# Minibinder design against the Williamsia TY-Chap C-terminal domain-containing protein

Target sequence: MASRRTGTPRTGTRGISDELEQLLTLSRAQIDRALTDDGARDGLIELSLDEDLELREAAAAALDRGDDEHARAYEQEASAWRHTARLLRGETGSDRSARSRTA

Starting binder sequence: SSPVEKEAEQSIKEFREVADLNDQTDDPEVKKVFKKLKLSFILLMFNFQSLKAAKEEGAPAAEIAELESDVADQIKIFQALKEQFLKLLAESQ

Modelled complex:
């Protein structure tokens, strides 16, 4: 149970660091803290969800200006922050498959 | 790669560096400018990704030129905001 493999992708800490870096959301320092400190990881999950909300609000403002391409760009980035949160949740001491879905 | 693509790649490196600097400050005026800089960076990334995808798919030269112009315009906006951020950061210290 504790080492759980209940459905999580098996990327180790190093692999998750690479995935987080590829998303271009968290800074290098934030990634390093998230992978070494459970409290920092929890805070960065909340930050990632806050960034998602702020970007969706920016997207709504862009739509109000008629700036559809900017809105799409902001929504695309918001999705990257949700992905960031999912990756971090896979590391918060419970090894779960964050991308599993029931269809 | 085209000159605008090299400039976009350089701006991406620069954003990660200034994001680290922003992470080290609590000055609210610096944070406010950083939010604008971040939004500008997001638009740059979006335009750059569109350009790369269009080149990979063999899009017409006119479409490529328009996308390169969009990336170039966004680089100018990003660089201006980056300079504002760095100026405020220096003044906050």
């Amino acid at each position: 149970m504790a080492s759980r493999r209940t459905g999580t992708p098996r990327t180790g800490t190093r692999g998750i660091s690479d995935e987080l870096e590829q998303l271009l959301t968290l800074s290098r320092a934030q990634i390093d803290r998230a992978l070494t400190d459970d409290g920092a990881r929890d805070g960065l999950i909340e930050l990632s969800l806050d960034e998602d909300l702020e970007l969706r609000e920016a997207a709504a403002a862009a739509l109000d200006r008629g700036d559809d391409e900017h809105a799409r760009a902001y929504e695309q980035e918001a999705s990257a922050w949700r992905h960031t949160a999912r990756l971090l949740r896979g590391e918060t001491g419970s090894d779960r498959s964050a991308r599993s879905r029931t269809a | 790669s085209s000159p605008v693509e090299k400039e976009a790649e350089q701006s991406i490196k620069e954003f990660r560096e200034v994001a680290d600097l922003n992470d080290q400050t609590d000055d609210p005026e610096v944070k406010k400018v950083f939010k604008k800089l971040k939004l500008s960076f997001i638009l740059l990334m979006f335009n750059f990704q569109s350009l790369k995808a269009a080149k990979e798919e063999g899009a017409p030269a006119a479409e490529i030129a328009e996308l390169e112009s969009d990336v170039a315009d966004q680089i100018k906006i990003f660089q201006a905001l980056k300079e504002q951020f760095l100026k405020l950061l220096a003044e906050s210290q």

## The site

The target is a TY-Chap C-terminal domain-containing protein from Williamsia, or possibly one domain of it. Its site combines a loop, Leu24 to Ser27, with a helical surface where Leu55, His70, Ala73 and Tyr74 lie among glutamates. The binder has 93 residues and starts with its helix 2 against that helical surface.

All structures and binding outcomes here are computed predictions, and none has been checked by experiment. Each mutant is compared with the parent sequence, meaning the best design up to that point. Mutations are always in the binder.

## The later turns of helix 2

Ser50→Asp changes a helix 2 serine that has no lasting contact with the target. The mutant is predicted to bind worse, and Ser50 stays. The model cannot place this binder with confidence, so there are no contacts to explain the result, though added negative charge may suit the acidic site poorly.

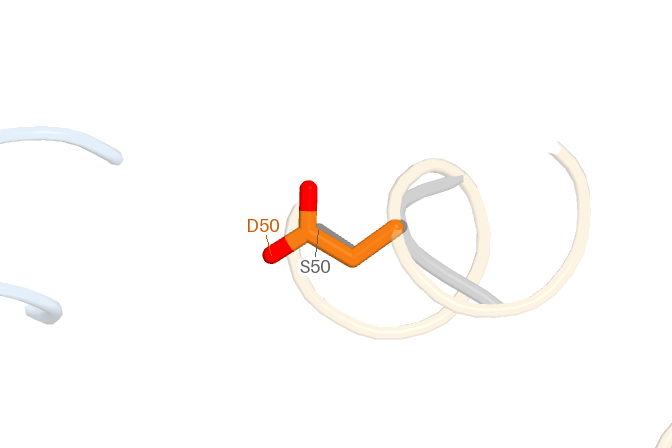
Ser50→Asp is shown with the old side chain in gray and the new in orange; target residues, blue in close-ups, are too distant to appear here. Here and below, any dashes link polar atoms that lie close in one sampled model; the text counts only contacts that most of the models share.

Lys52→Gln removes a positive charge from a position that also lacks a steady partner. Predicted binding is about the same, and the parent sequence is kept. The glutamine does not engage the target either, which suggests that this side chain matters little to the interface.

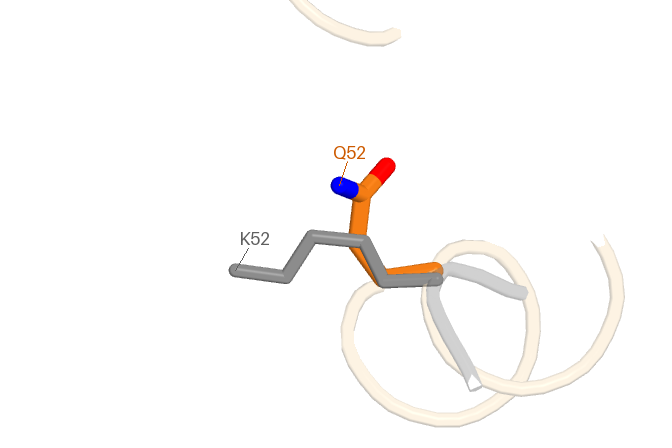
Lys52→Gln, with no target residue near enough to draw.

Gln49→Tyr puts an aromatic ring where the glutamine only grazes target Gln76. By the model, the mutant is about as likely to bind as the parent sequence, and it is not adopted. The tyrosine rests against target Leu24, but this new contact apparently brings no net benefit.

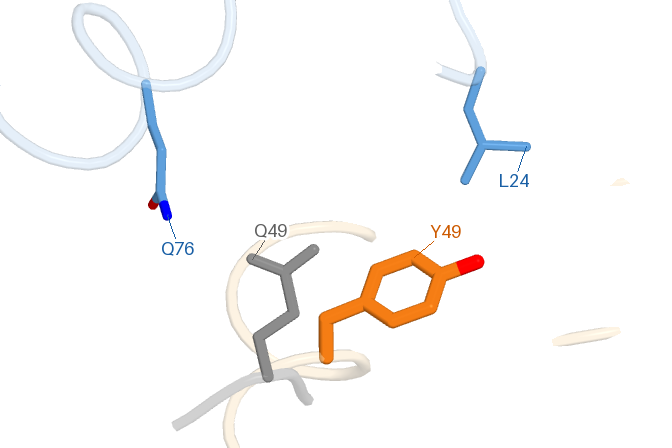
Gln49→Tyr beside target Leu24 and Gln76.

## The middle of helix 2

Leu43→Lys replaces a leucine that packs against target His70 and Tyr74. This mutant is predicted to bind far worse and is dropped. No reliable binding arrangement emerges, probably because a charged amine pays heavily for shedding water against those rings.

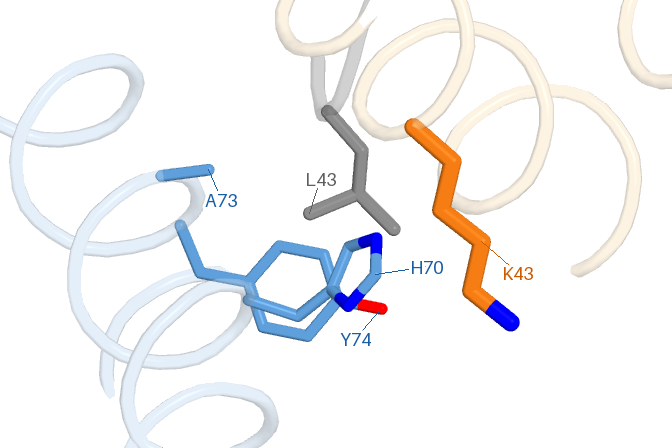
Leu43→Lys with target His70, Ala73 and Tyr74.

Lys38→Asn alters the lysine that forms a salt bridge with target Glu51. The model finds binding far less likely, so Lys38 is retained. The mutant's position on the target is uncertain. Asparagine is shorter and neutral, and presumably cannot replace the charge pairing.

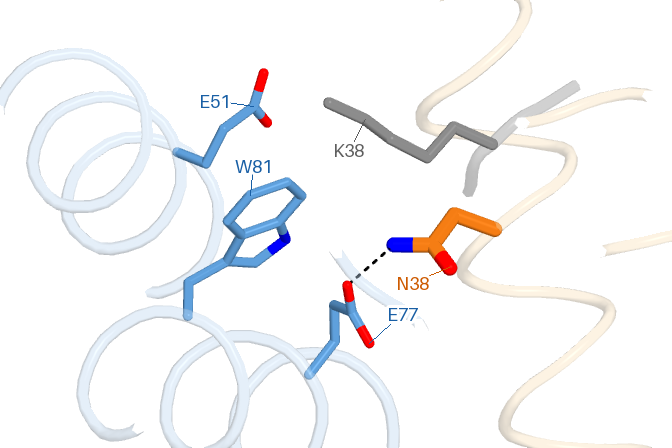
Lys38→Asn near target Glu51, Glu77 and Trp81.

Leu43→Glu puts an acid in place of the leucine lying against target His70 and Tyr74. Predicted binding is far worse, and the leucine stays. Again the model finds no dependable complex. Since charges of both signs fare badly, the position seems to need a nonpolar side chain.

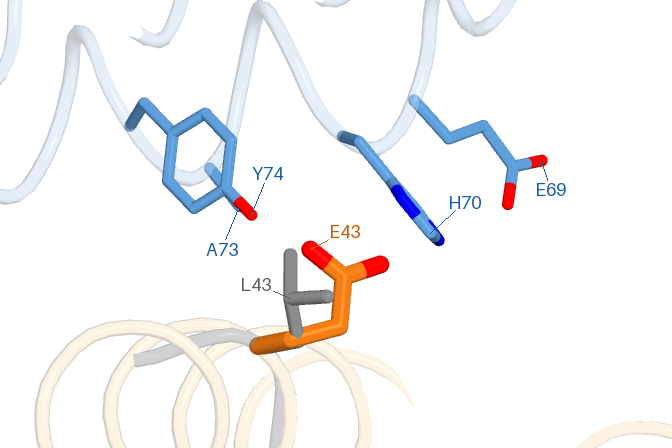
Leu43→Glu with target Glu69, His70, Ala73 and Tyr74.

Phe46→Val exchanges the ring that sits against target Ala73 and Gln76 for a small branched group. The mutant is less likely to bind, by the model, and is set aside. It has no well-defined placement. Valine is still hydrophobic, but it is probably too short to cover the same surface.

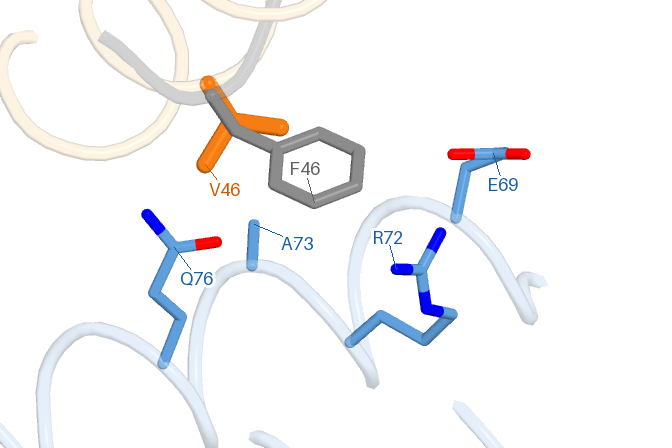
Phe46→Val facing target Glu69, Arg72, Ala73 and Gln76.

Lys38→Ser substitutes a small hydroxyl side chain for the salt bridge partner of target Glu51. It is predicted to bind far worse, leaving the parent sequence unchanged. As with asparagine, the model cannot settle how the chains meet. Together these mutants suggest that polarity alone is insufficient, and that lysine's charge, reach or both are needed.

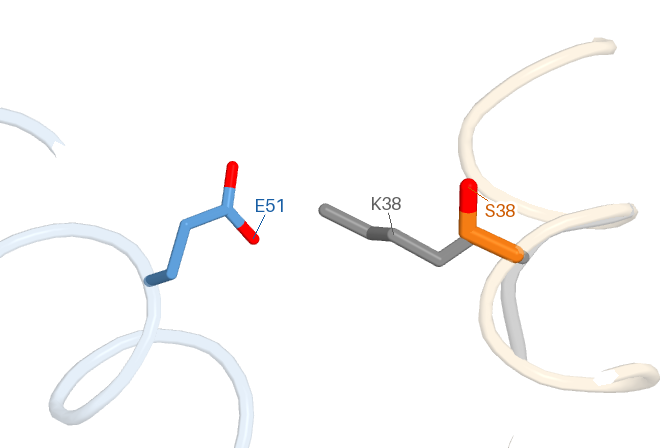
Lys38→Ser opposite target Glu51.

Leu39→Tyr enlarges a side chain that leans on target Tyr74. The mutant is predicted to bind far better and becomes the parent sequence. Tyr39 keeps the Tyr74 contact and extends to target Leu55 and Ala58, so the ring likely fills this nonpolar patch more fully. Elsewhere, binder Ile42 loses its packing with target Leu55, while binder Gln49 gains a hydrogen bond to target Gln76 that may also contribute.

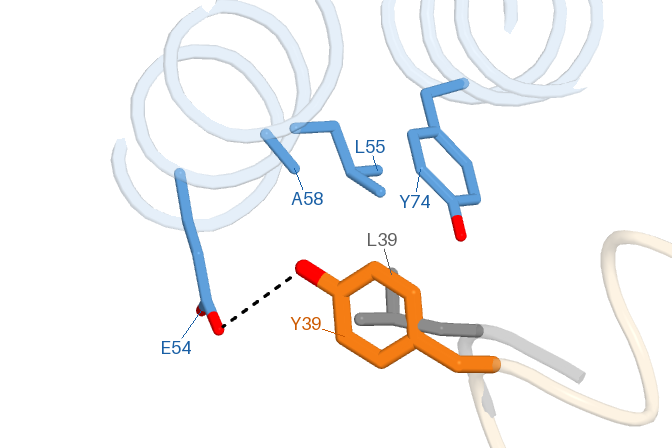
Leu39→Tyr among target Glu54, Leu55, Ala58 and Tyr74.

## Helix 1, position 49 and the target loop

Asp20→Asn, made with Tyr39 in place, neutralizes a helix 1 residue that hydrogen bonds to target Ser27. By the model, binding becomes less likely, and Asp20 is kept. The asparagine only brushes target Ser27 and Ala29. The two side chains are similar in size, so the loss plausibly reflects the carboxylate's charge and its strength as a hydrogen bond acceptor.

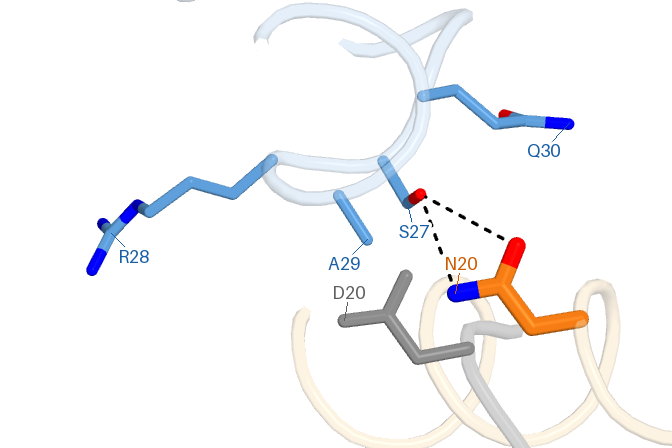
Asp20→Asn alongside target Ser27, Arg28, Ala29 and Gln30.

Arg16→Glu reverses the charge of a helix 1 residue that lies against target Leu24. The mutant is far less likely to bind, by the model, and is discarded. Its docking is unresolved. Glutamate offers a shorter chain for packing and may also be repelled by nearby target Glu21.

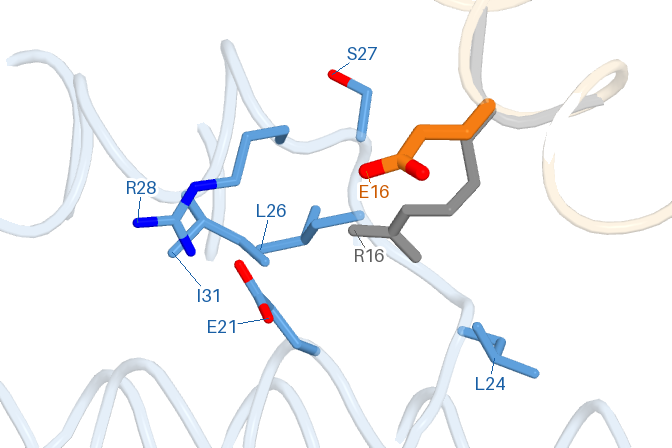
Arg16→Glu with target Glu21, Leu24, Leu26 and Arg28.

Gln49→Met, on helix 2, replaces the amide that now hydrogen bonds to target Gln76. The prediction is far worse binding, so Gln49 remains. Methionine cannot keep that bond and makes only glancing contact with target Leu24 and Gln76. Tyrosine may have been tolerated earlier because it packed against Leu24, and because the parent sequence then had no such hydrogen bond to lose.

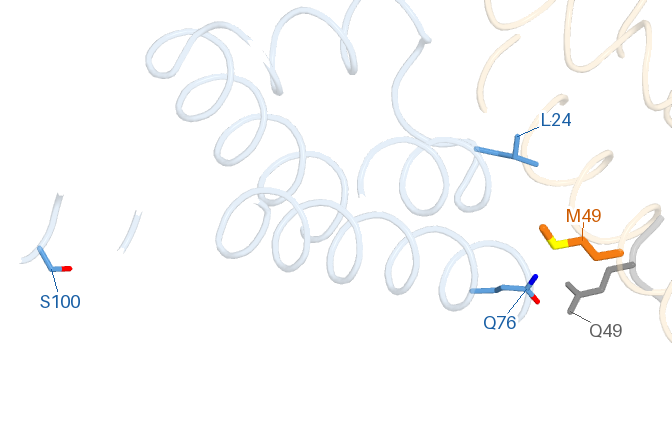
Gln49→Met near target Leu24, Gln76 and Ser100.

Ala19→Ile adds bulk on helix 1, where the alanine just reaches target Ser27. The model makes this mutant far more likely to bind, and it is carried forward with Tyr39 as the parent sequence. Ile19 packs against target Leu24 and Ser27. Binder Arg16 also gains hydrogen bonds to the backbone of target Glu21 and Leu26, along with packing against target Arg28.

Some packing is given up, between binder Leu43 and target Tyr74 and between binder Met45 and target Leu24. The likely explanation for the net gain is that isoleucine fills a gap beside the loop and helps seat helix 1, letting its neighbor form polar contacts.

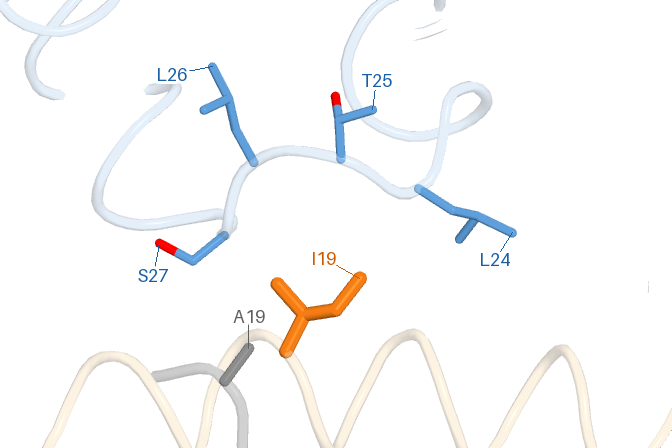
Ala19→Ile against target Leu24, Thr25, Leu26 and Ser27.

## Helix 2 around the target's Glu69–Gln76 stretch

Phe46→Met puts a flexible chain in place of the ring, which now covers target Glu69, Arg72 and Ala73. The mutant is predicted to bind worse and is not kept. Methionine holds on to Glu69 and Ala73 but loses Arg72, while binder Asp23 picks up packing with target Gln30. Taken with valine, this suggests that the breadth of the ring matters as well as its hydrophobicity.

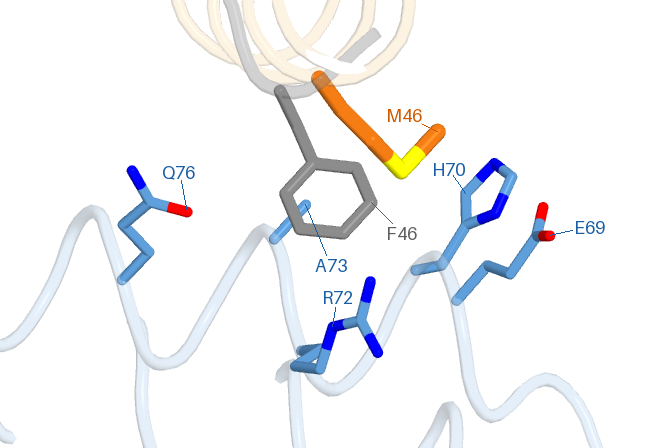
Phe46→Met with target Glu69, His70, Arg72, Ala73 and Gln76.

Ser50→Asp returns in the parent sequence carrying Ile19 and Tyr39, where the serine still has no steady target partner. Once more the model finds binding less likely, and the serine is retained. The aspartate makes no lasting contact itself, yet the binder shifts on the target.

Binder Lys35 and Lys38 lose their salt bridges to target Glu54 and Glu51, and binder Tyr39 leaves target Leu55. Lys38 instead packs and pairs with target Glu77, and binder Phe15 meets target Leu24. Longer-range repulsion from the acidic surface could account for both Asp50 results, but no direct contact establishes this.

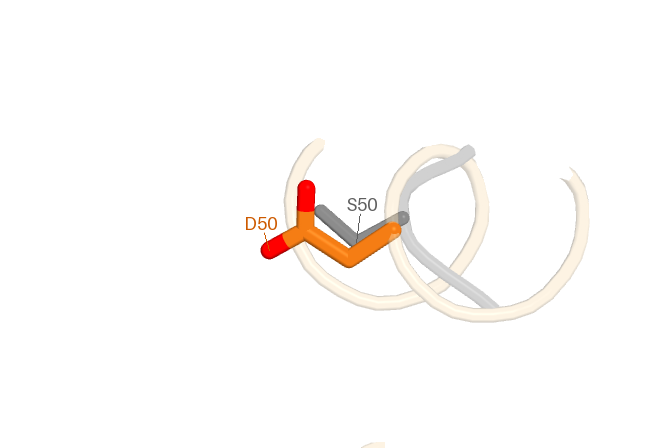
Ser50→Asp, with the old binder overlaid on the new pose and no target residue close enough to show.

Phe46→Asn places a small amide where the ring spans target Glu69, Arg72 and Ala73. Predicted binding is far worse, and Phe46 stays. The asparagine hydrogen bonds to target Gln76, but the ring's packing is gone, and binder Ile42 loses its packing with target Tyr74. The new polar contact apparently cannot repay the lost surface, consistent with the other replacements here.

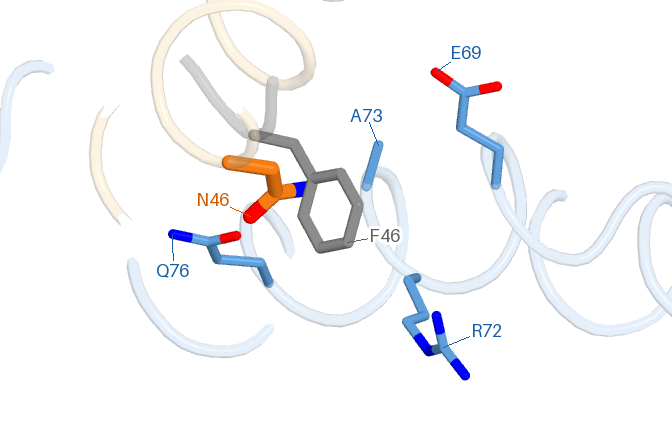
Phe46→Asn beside target Glu69, Arg72, Ala73 and Gln76.

## The whole interface

The best design overall carries Ala19→Ile and Leu39→Tyr. It is predicted to bind far better than the starting binder, and its interface is modelled with confidence.

Final binder sequence: SSPVEKEAEQSIKEFREVIDLNDQTDDPEVKKVFKKLKYSFILLMFNFQSLKAAKEEGAPAAEIAELESDVADQIKIFQALKEQFLKLLAESQ

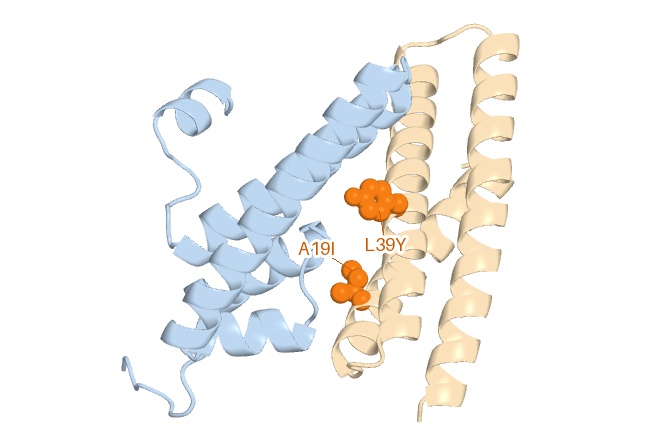
The final complex, with the target in pale blue, the binder in pale orange and the mutated side chains, Ile19 and Tyr39, as orange spheres.

## What this target wants from a binder

On helix 2, the predictions favor a hydrophobic stripe with aromatic rings at positions 39 and 46. Binder Tyr39 covers target Leu55 and Tyr74, and binder Phe46 spans target Glu69, Arg72 and Ala73. Between them, position 43 suits a nonpolar residue such as leucine, set against target His70. Polar partners flank the stripe: a long, positive side chain at 38 for target Glu51, and a glutamine at 49 to hydrogen bond with target Gln76.

On helix 1, they favor a bulky nonpolar residue at 19 against target Leu24 and Ser27, and an arginine at 16 reaching the target backbone. Aspartate is preferred at 20, where in the final design it forms a salt bridge and a backbone hydrogen bond with target Arg28.

Other binder residues take part but were never mutated, so their preferences are untested. Asp23 hydrogen bonds to target Ser27, Lys35 pairs with target Glu54, Phe41 meets target Leu24, and Ile42 lies on target Ala73, Tyr74 and Glu77.

The predictions argue against charge of either sign at binder position 43, short neutral residues at 38, and smaller nonaromatic residues at 46. They also disfavor an acid at 16 or 50, and replacements at 20 or 49 that give up an established hydrogen bond.